The target is 5-hydroxyisourate hydrolase from Bacillaceae.

Target sequence: MALTTQVLDLTHGKPAENVLVELYMRHEQSFQRELINANYTNTEGLLEAPLLTEKQMMKADYEILFYIGDYFRKKNLELEEPVFLDIIPIRFGINDETSHYHVPLHVSTWGYQIYQEKLS

Starting minibinder sequence: HDLEGLSEEELLEEYFRYLREQRDRYGEEFLVNGGPNSPERREFRRRTRELFRAYWRARLARRRRQ

A model of the two together, with the target as the first chain:
Amino acid sequence: MALTTQVLDLTHGKPAENVLVELYMRHEQSFQRELINANYTNTEGLLEAPLLTEKQMMKADYEILFYIGDYFRKKNLELEEPVFLDIIPIRFGINDETSHYHVPLHVSTWGYQIYQEKLS
Amino acid sequence: HDLEGLSEEELLEEYFRYLREQRDRYGEEFLVNGGPNSPERREFRRRTRELFRAYWRARLARRRRQ
């Protein structure tokens, strides 16, 4: 199974292309985090490879960073600095490494929604 | 049933078409804001979830065939 994400631009009503997405594993007893994966979203707002492949799936605490501030600046929006939403951190846990986790981010300059999409 | 037979691409297009329609009618804040639990907001949540689930289901089915 895998960990996947997608970024959906509610402001413009389309997938969010070229958003930097970083995945970290958090260590339970430290303030440190380990970068596992990083890439930019494609024209569908997806990553070409999962954030975690089946072989990488592990019970752990994770954090995804979505760099939406840079994305919206490139859209030439009249955004004041500092932007209201620059980097969205999503901290979550995986307790069943045999499941597929899809974590879509629905985002605008006004706010965001995130939820786990369970399909099975 | 109105979603039956639509491709992954058609479902995603309908999802965003619906989002743009709702944004134009109620404003951008309506799409993300928690706001009052009005019948309009309940229907918006129901329909967007329905469309996105259909899209993702179709996407998973296509990838299994590959």

All structures and binding effects here are computed predictions, not measurements.

Does L31F, in the binder's loop, strengthen its predicted hold on the target?

Result: No, predicted binding gets weaker. Phenylalanine is larger and flatter than leucine, but neither design settles reliably on the target, so no contacts explain the loss. The starting design remains the parent, the best design so far and the basis of the next candidate.

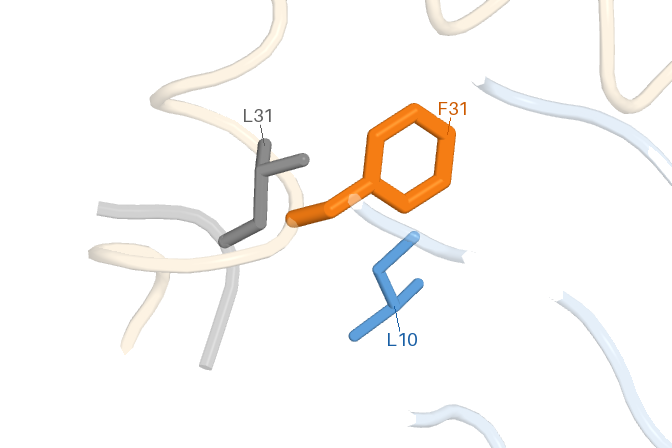
Binder replacement L31F with target L10, showing the old side chain in gray, the new one in orange and the target's residues in blue. Throughout, dashed lines are the polar contacts of just the one model drawn; the description keeps to bonds found in a majority of the models.

Which direction does predicted affinity move with F16L+L60G?

Result: Downward, so the parent stays. The binder gives up an aromatic ring in helix 1 and a leucine side chain in helix 2. Glycine also tends to destabilize helices, but without a dependable pose or separate tests, the cause is unknown.

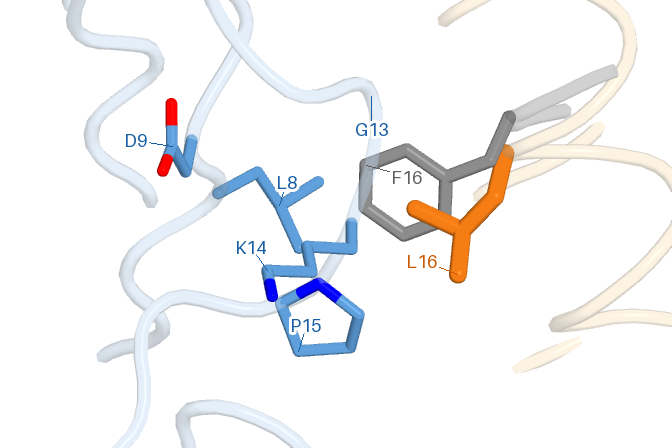
Binder replacement F16L with target L8, D9, G13, K14 and P15.

If the R20H variant were made, would it be expected to lose grip on the target?

Result: Yes, its predicted grip loosens, and it is set aside. A long, positive side chain in binder helix 1 becomes a shorter, mostly neutral ring. The placement of both designs is too uncertain to show why this hurts.

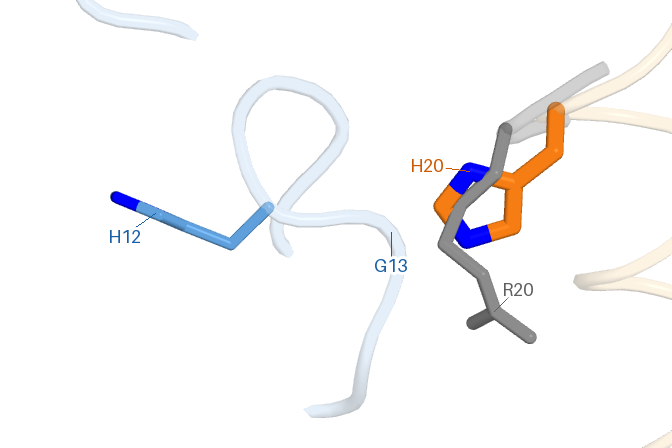
Binder replacement R20H with target H12 and G13.

Does F16I+L31N strengthen the modelled binding?

Result: No, modelled binding weakens, and the parent is unchanged. Binder helix 1 trades a ring for a branched side chain, while the loop trades leucine for a polar amide. Both replacements reduce nonpolar surface, though there are no trustworthy contacts to connect that to the outcome.

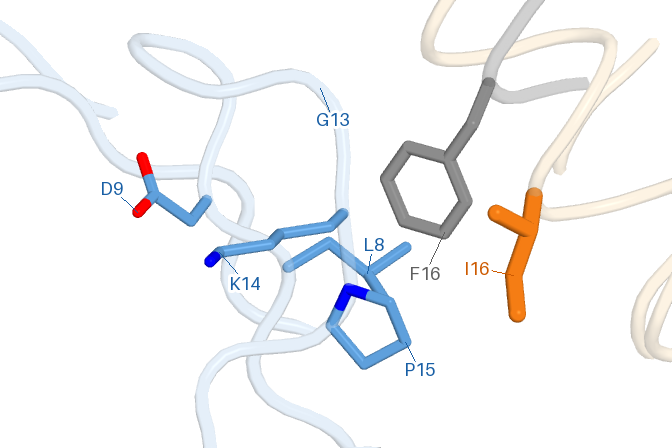
Binder replacement F16I with target L8, D9, G13, K14 and P15.

Which way does computed affinity move with E8L+V32G?

Result: Downward, and neither replacement is kept. Binder helix 1 loses a negative charge, and the loop gains a flexible glycine. Again no clear bound arrangement emerges, and the two effects cannot be separated.

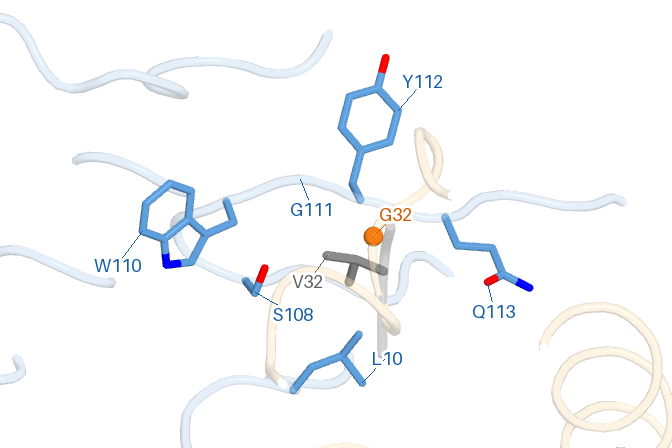
Binder replacement V32G with target L10, S108, W110, G111, Y112 and Q113.

Would the E8D variant be predicted to lose grip on the target?

Result: No, its predicted grip tightens, and it becomes the parent. The binder now adopts a well-defined pose, yet its D8, in helix 1, makes no lasting contact with the target. Aspartate keeps the negative charge on a side chain one carbon shorter. The benefit may be indirect, since contacts at this position do not explain it.

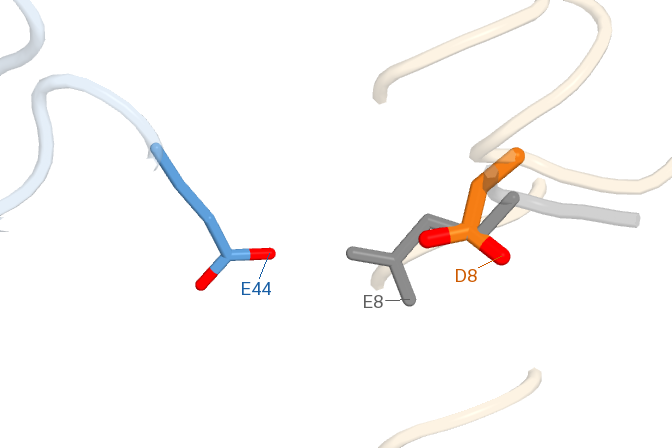
Binder replacement E8D with target E44.

Does L12A+F52W strengthen the binder's predicted hold?

Result: No, predicted binding gets much weaker, and the parent stands. In the parent, F52 of helix 2 rests against target L8, P104, H106 and E117, while L12 of helix 1 only grazes target L8 and P15. The candidate has no reliable pose. Tryptophan may be too bulky for that site, or alanine may remove useful support, but the pair does not reveal which.

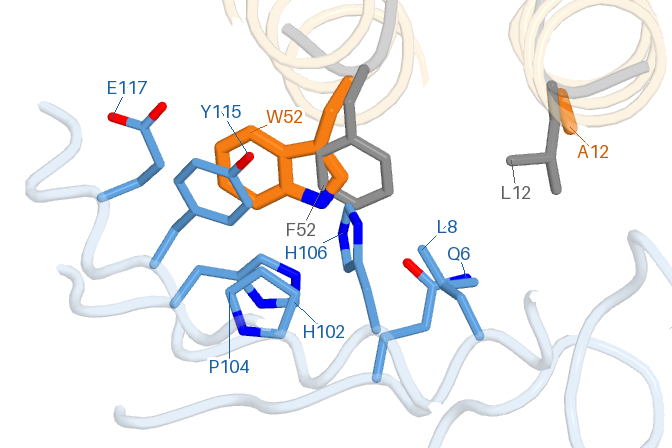
Binder replacements L12A+F52W with target Q6, L8, H102, P104, H106, Y115 and E117.

In which direction does predicted affinity move with Y55Q+W56Y?

Result: Sharply downward, so both are discarded. In the parent's helix 2, Y55 lies against target Q6 and hydrogen-bonds to it, and W56 meets target L46, H102 and L119. With the replacements, the pose becomes uncertain. Glutamine can still form hydrogen bonds but has no ring, and tyrosine is smaller than tryptophan, so lost aromatic surface is a plausible cause.

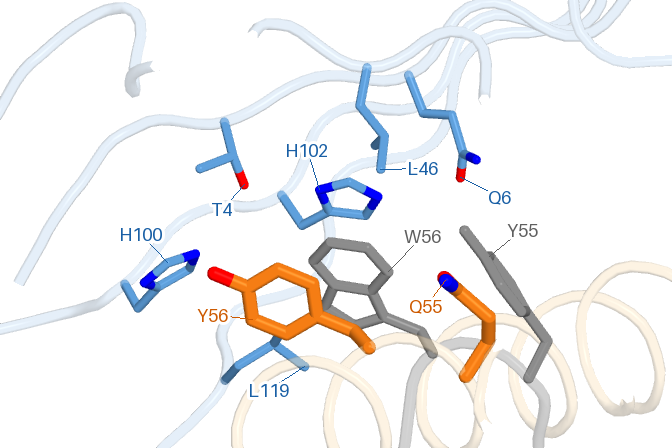
Binder replacements Y55Q+W56Y with target residues including Q6, L46, H102 and L119.

If the L12Y variant were made, would its expected grip loosen?

Result: Yes, its expected grip loosens greatly, and the parent is retained. Binder L12 only brushes target L8 and P15, yet tyrosine here is enough to unsettle the pose. The larger ring and its hydroxyl may fit poorly against the target or within the binder itself. A light contact does not mean that a position is free to change.

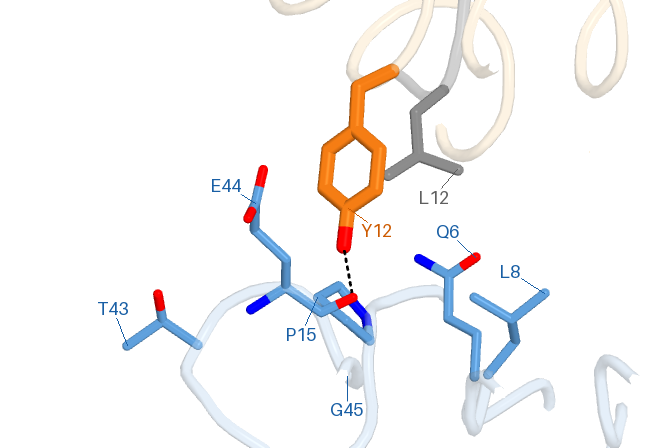
Binder replacement L12Y with target Q6, L8, P15, T43, E44 and G45.

Does E29K strengthen the computed binding?

Result: No, computed binding stays roughly where it was, and the parent keeps E29. Either glutamate or lysine at this loop position leans on target W110. Elsewhere, binder Y15 gains a contact with target H106, without a clear benefit. Tolerance of the charge reversal suggests that the carbon stem shared by both side chains matters more than the charged tip.

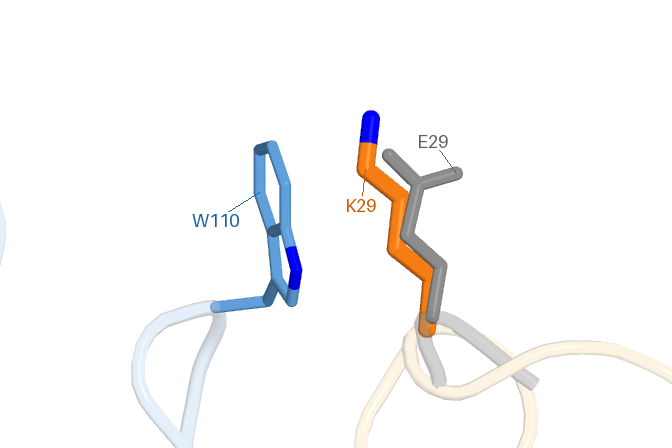
Binder replacement E29K with target W110.

Which direction does modelled affinity take with F52Y?

Result: Upward, and F52Y joins E8D in the parent. The binder's ring keeps its contacts with target L8, P104, H106 and E117, and now also touches target H102. In addition, the tyrosine hydrogen-bonds to target Q6 and H102. The likely gain is that a single added hydroxyl reaches polar partners while preserving the fit of the ring.

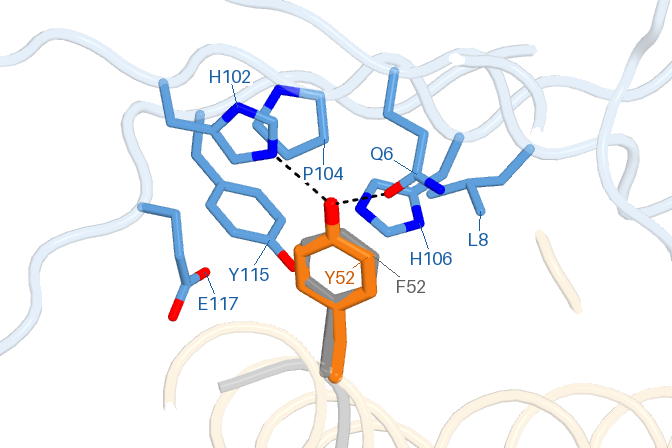
Binder replacement F52Y with target Q6, L8, H102, P104, H106, Y115 and E117.

If L31F were made in this parent, would the binder be predicted to lose grip?

Result: Yes, its predicted grip loosens, so leucine stays. Binder L31 nestles against target L10, whereas F31 finds no steady partner. Binder E28 also loses its hydrogen bond and packing with target T11, and binder R59 loses contact with target L46. The ring seems to suit the loop poorly and may shift the wider interface, in keeping with its earlier loss in the starting design.

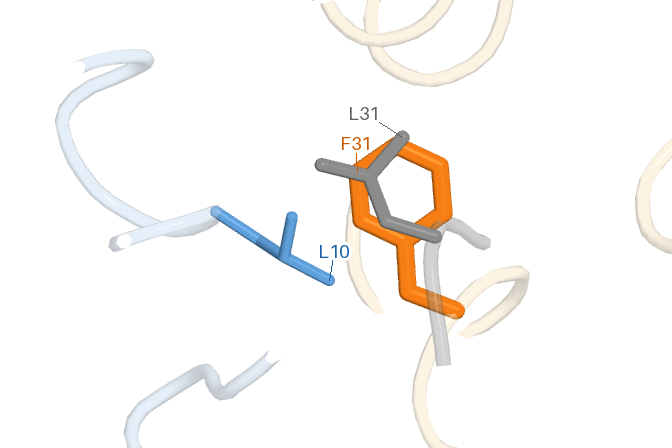
Binder replacement L31F with target L10.

Does Y52W+L60M strengthen the modelled hold on the target?

Result: No, modelled binding is far weaker, and the parent stays. The parent's Y52 hydrogen-bonds to target Q6 and H102, and its L60 touches target L119, but the candidate cannot be placed with confidence. Tryptophan is bulkier than tyrosine and lacks its hydroxyl. It is the natural suspect, since both candidates carrying W52 fare very poorly, although each also carries another replacement.

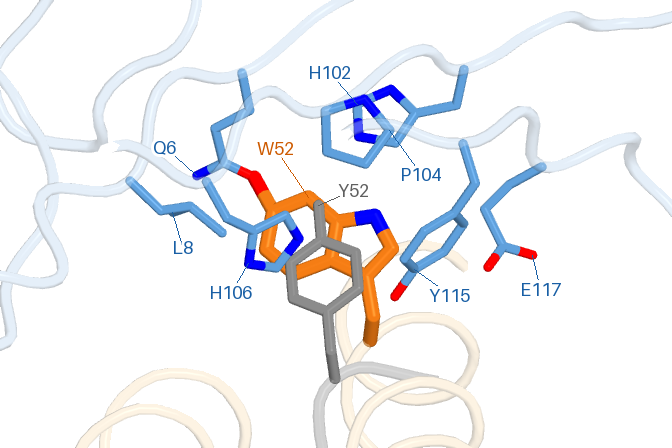
Binder replacement Y52W with target Q6, L8, H102, P104, H106, Y115 and E117.

Which way does predicted affinity go with R20L+R63K?

Result: Upward, and both replacements enter the parent. In binder helix 1, R20 lies against target G13 and hydrogen-bonds to its backbone, while L20 keeps only the packing. Binder position 63, in helix 2, has no persistent target contact before or after. Leucine may cover the glycine more favorably than polar arginine or the histidine tried earlier, but its contribution cannot be separated from that of R63K.

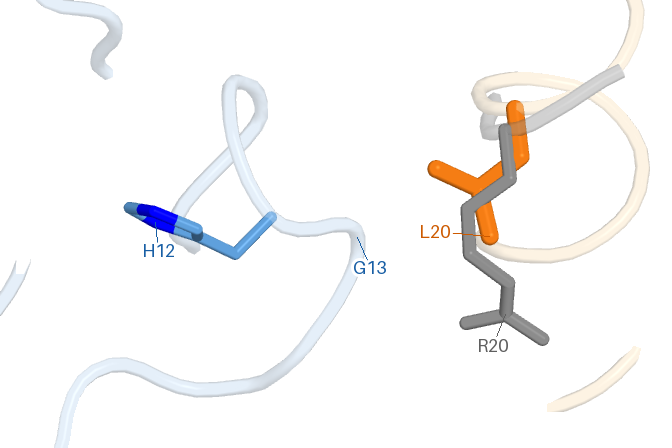
Binder replacement R20L with target H12 and G13.

Would the L19V+R25K+V32T+N33V variant be expected to lose grip?

Result: No, its expected grip tightens, and all four are carried forward. In binder helix 1, V19 touches target L10 as L19 does. In the loop, T32 gives up the contacts of V32 with target W110, G111 and Y112. Binder positions 25 and 33 have no steady target partner in either design.

Elsewhere, binder Y15 gains packing against target L8 and L10, binder L31 reaches target G111, and binder E28 loses contact with target W110. The binder appears to reseat itself in a way that outweighs the losses, though no single replacement can take the credit.

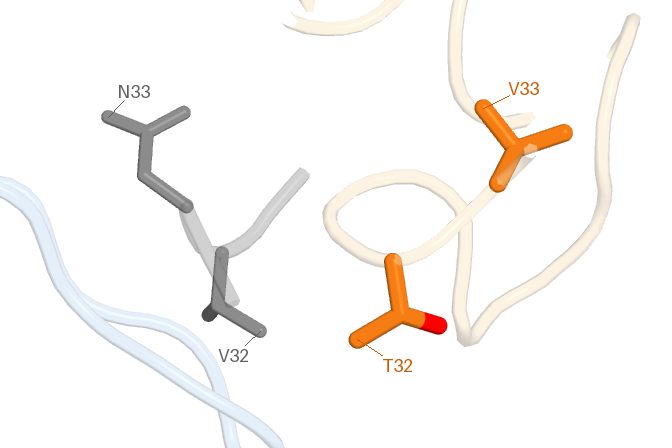
Binder replacements V32T+N33V, with the two designs superimposed and no target residue near enough to draw.

Does R45K strengthen the predicted binding?

Result: No, predicted binding is about the same, and the parent keeps R45. Both side chains at this helix 2 position are positive and only skim target Q113, so the exchange probably alters little at the interface.

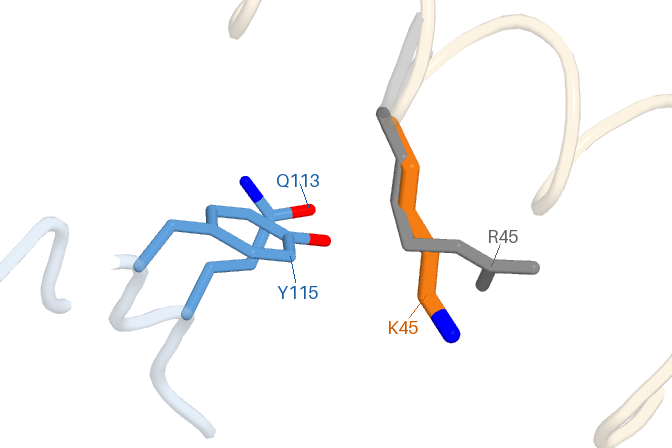
Binder replacement R45K with target Q113 and Y115.

Which direction does computed affinity move with Y15Q+R23Y?

Result: Steeply downward, and the parent stands. In its helix 1, Y15 sits against target L8, L10 and H106 and hydrogen-bonds to that histidine, while R23 hydrogen-bonds to the backbone of target T11. The candidate has no dependable pose. Glutamine probably cannot cover the leucines as a ring does, and tyrosine may not reproduce arginine's flexible reach to the backbone. Either or both could be responsible.

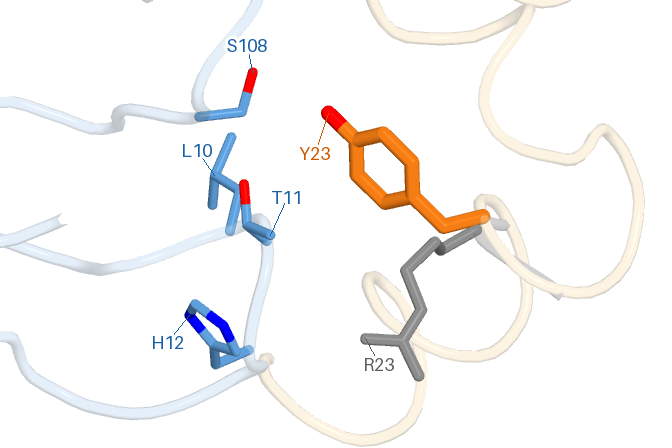
Binder replacement R23Y, with the two designs superimposed, beside target L10, T11, H12 and S108.

The best design overall carries E8D+L19V+R20L+R25K+V32T+N33V+F52Y+R63K. It is predicted to bind far better than the starting design, and its interface is modelled with confidence.

Final sequence: HDLEGLSDEELLEEYFRYVLEQRDKYGEEFLTVGGPNSPERREFRRRTRELYRAYWRARLARKRRQ

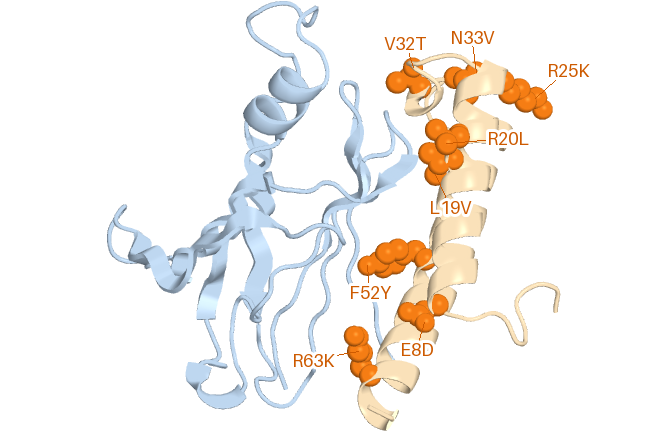
The whole final complex, with the target in pale blue, the binder in pale orange and the side chains that differ from the start as orange spheres.

The predictions favor a binder that covers target L8 and L10 with nonpolar surface while offering hydrogen bonds to nearby target Q6, H102 and H106. Tyrosine does both jobs. The clearest case is binder Y52, which outperforms phenylalanine in a direct comparison. Binder Y15 plays a similar part at target H106, and binder Y55 and W56 extend the aromatic surface over target Q6, L46 and H102, although these three are tested only in paired replacements.

Around this center, the favored design places nonpolar F16 and L20 over target G13, V19 and L31 against target L10, and L60 against target L119. Binder R23 hydrogen-bonds to the backbone of target T11, and binder R59 forms a salt bridge with target E44. Aspartate is preferred to glutamate at binder position 8 for reasons the contacts leave open, while positions 29 and 45 accept lysine without clear gain.

The predictions argue against tyrosine at binder position 12 and phenylalanine at 31. With less certainty about the individual replacements, they also disfavor tryptophan at 52 and removing or shrinking the rings at 15, 16, 55 and 56.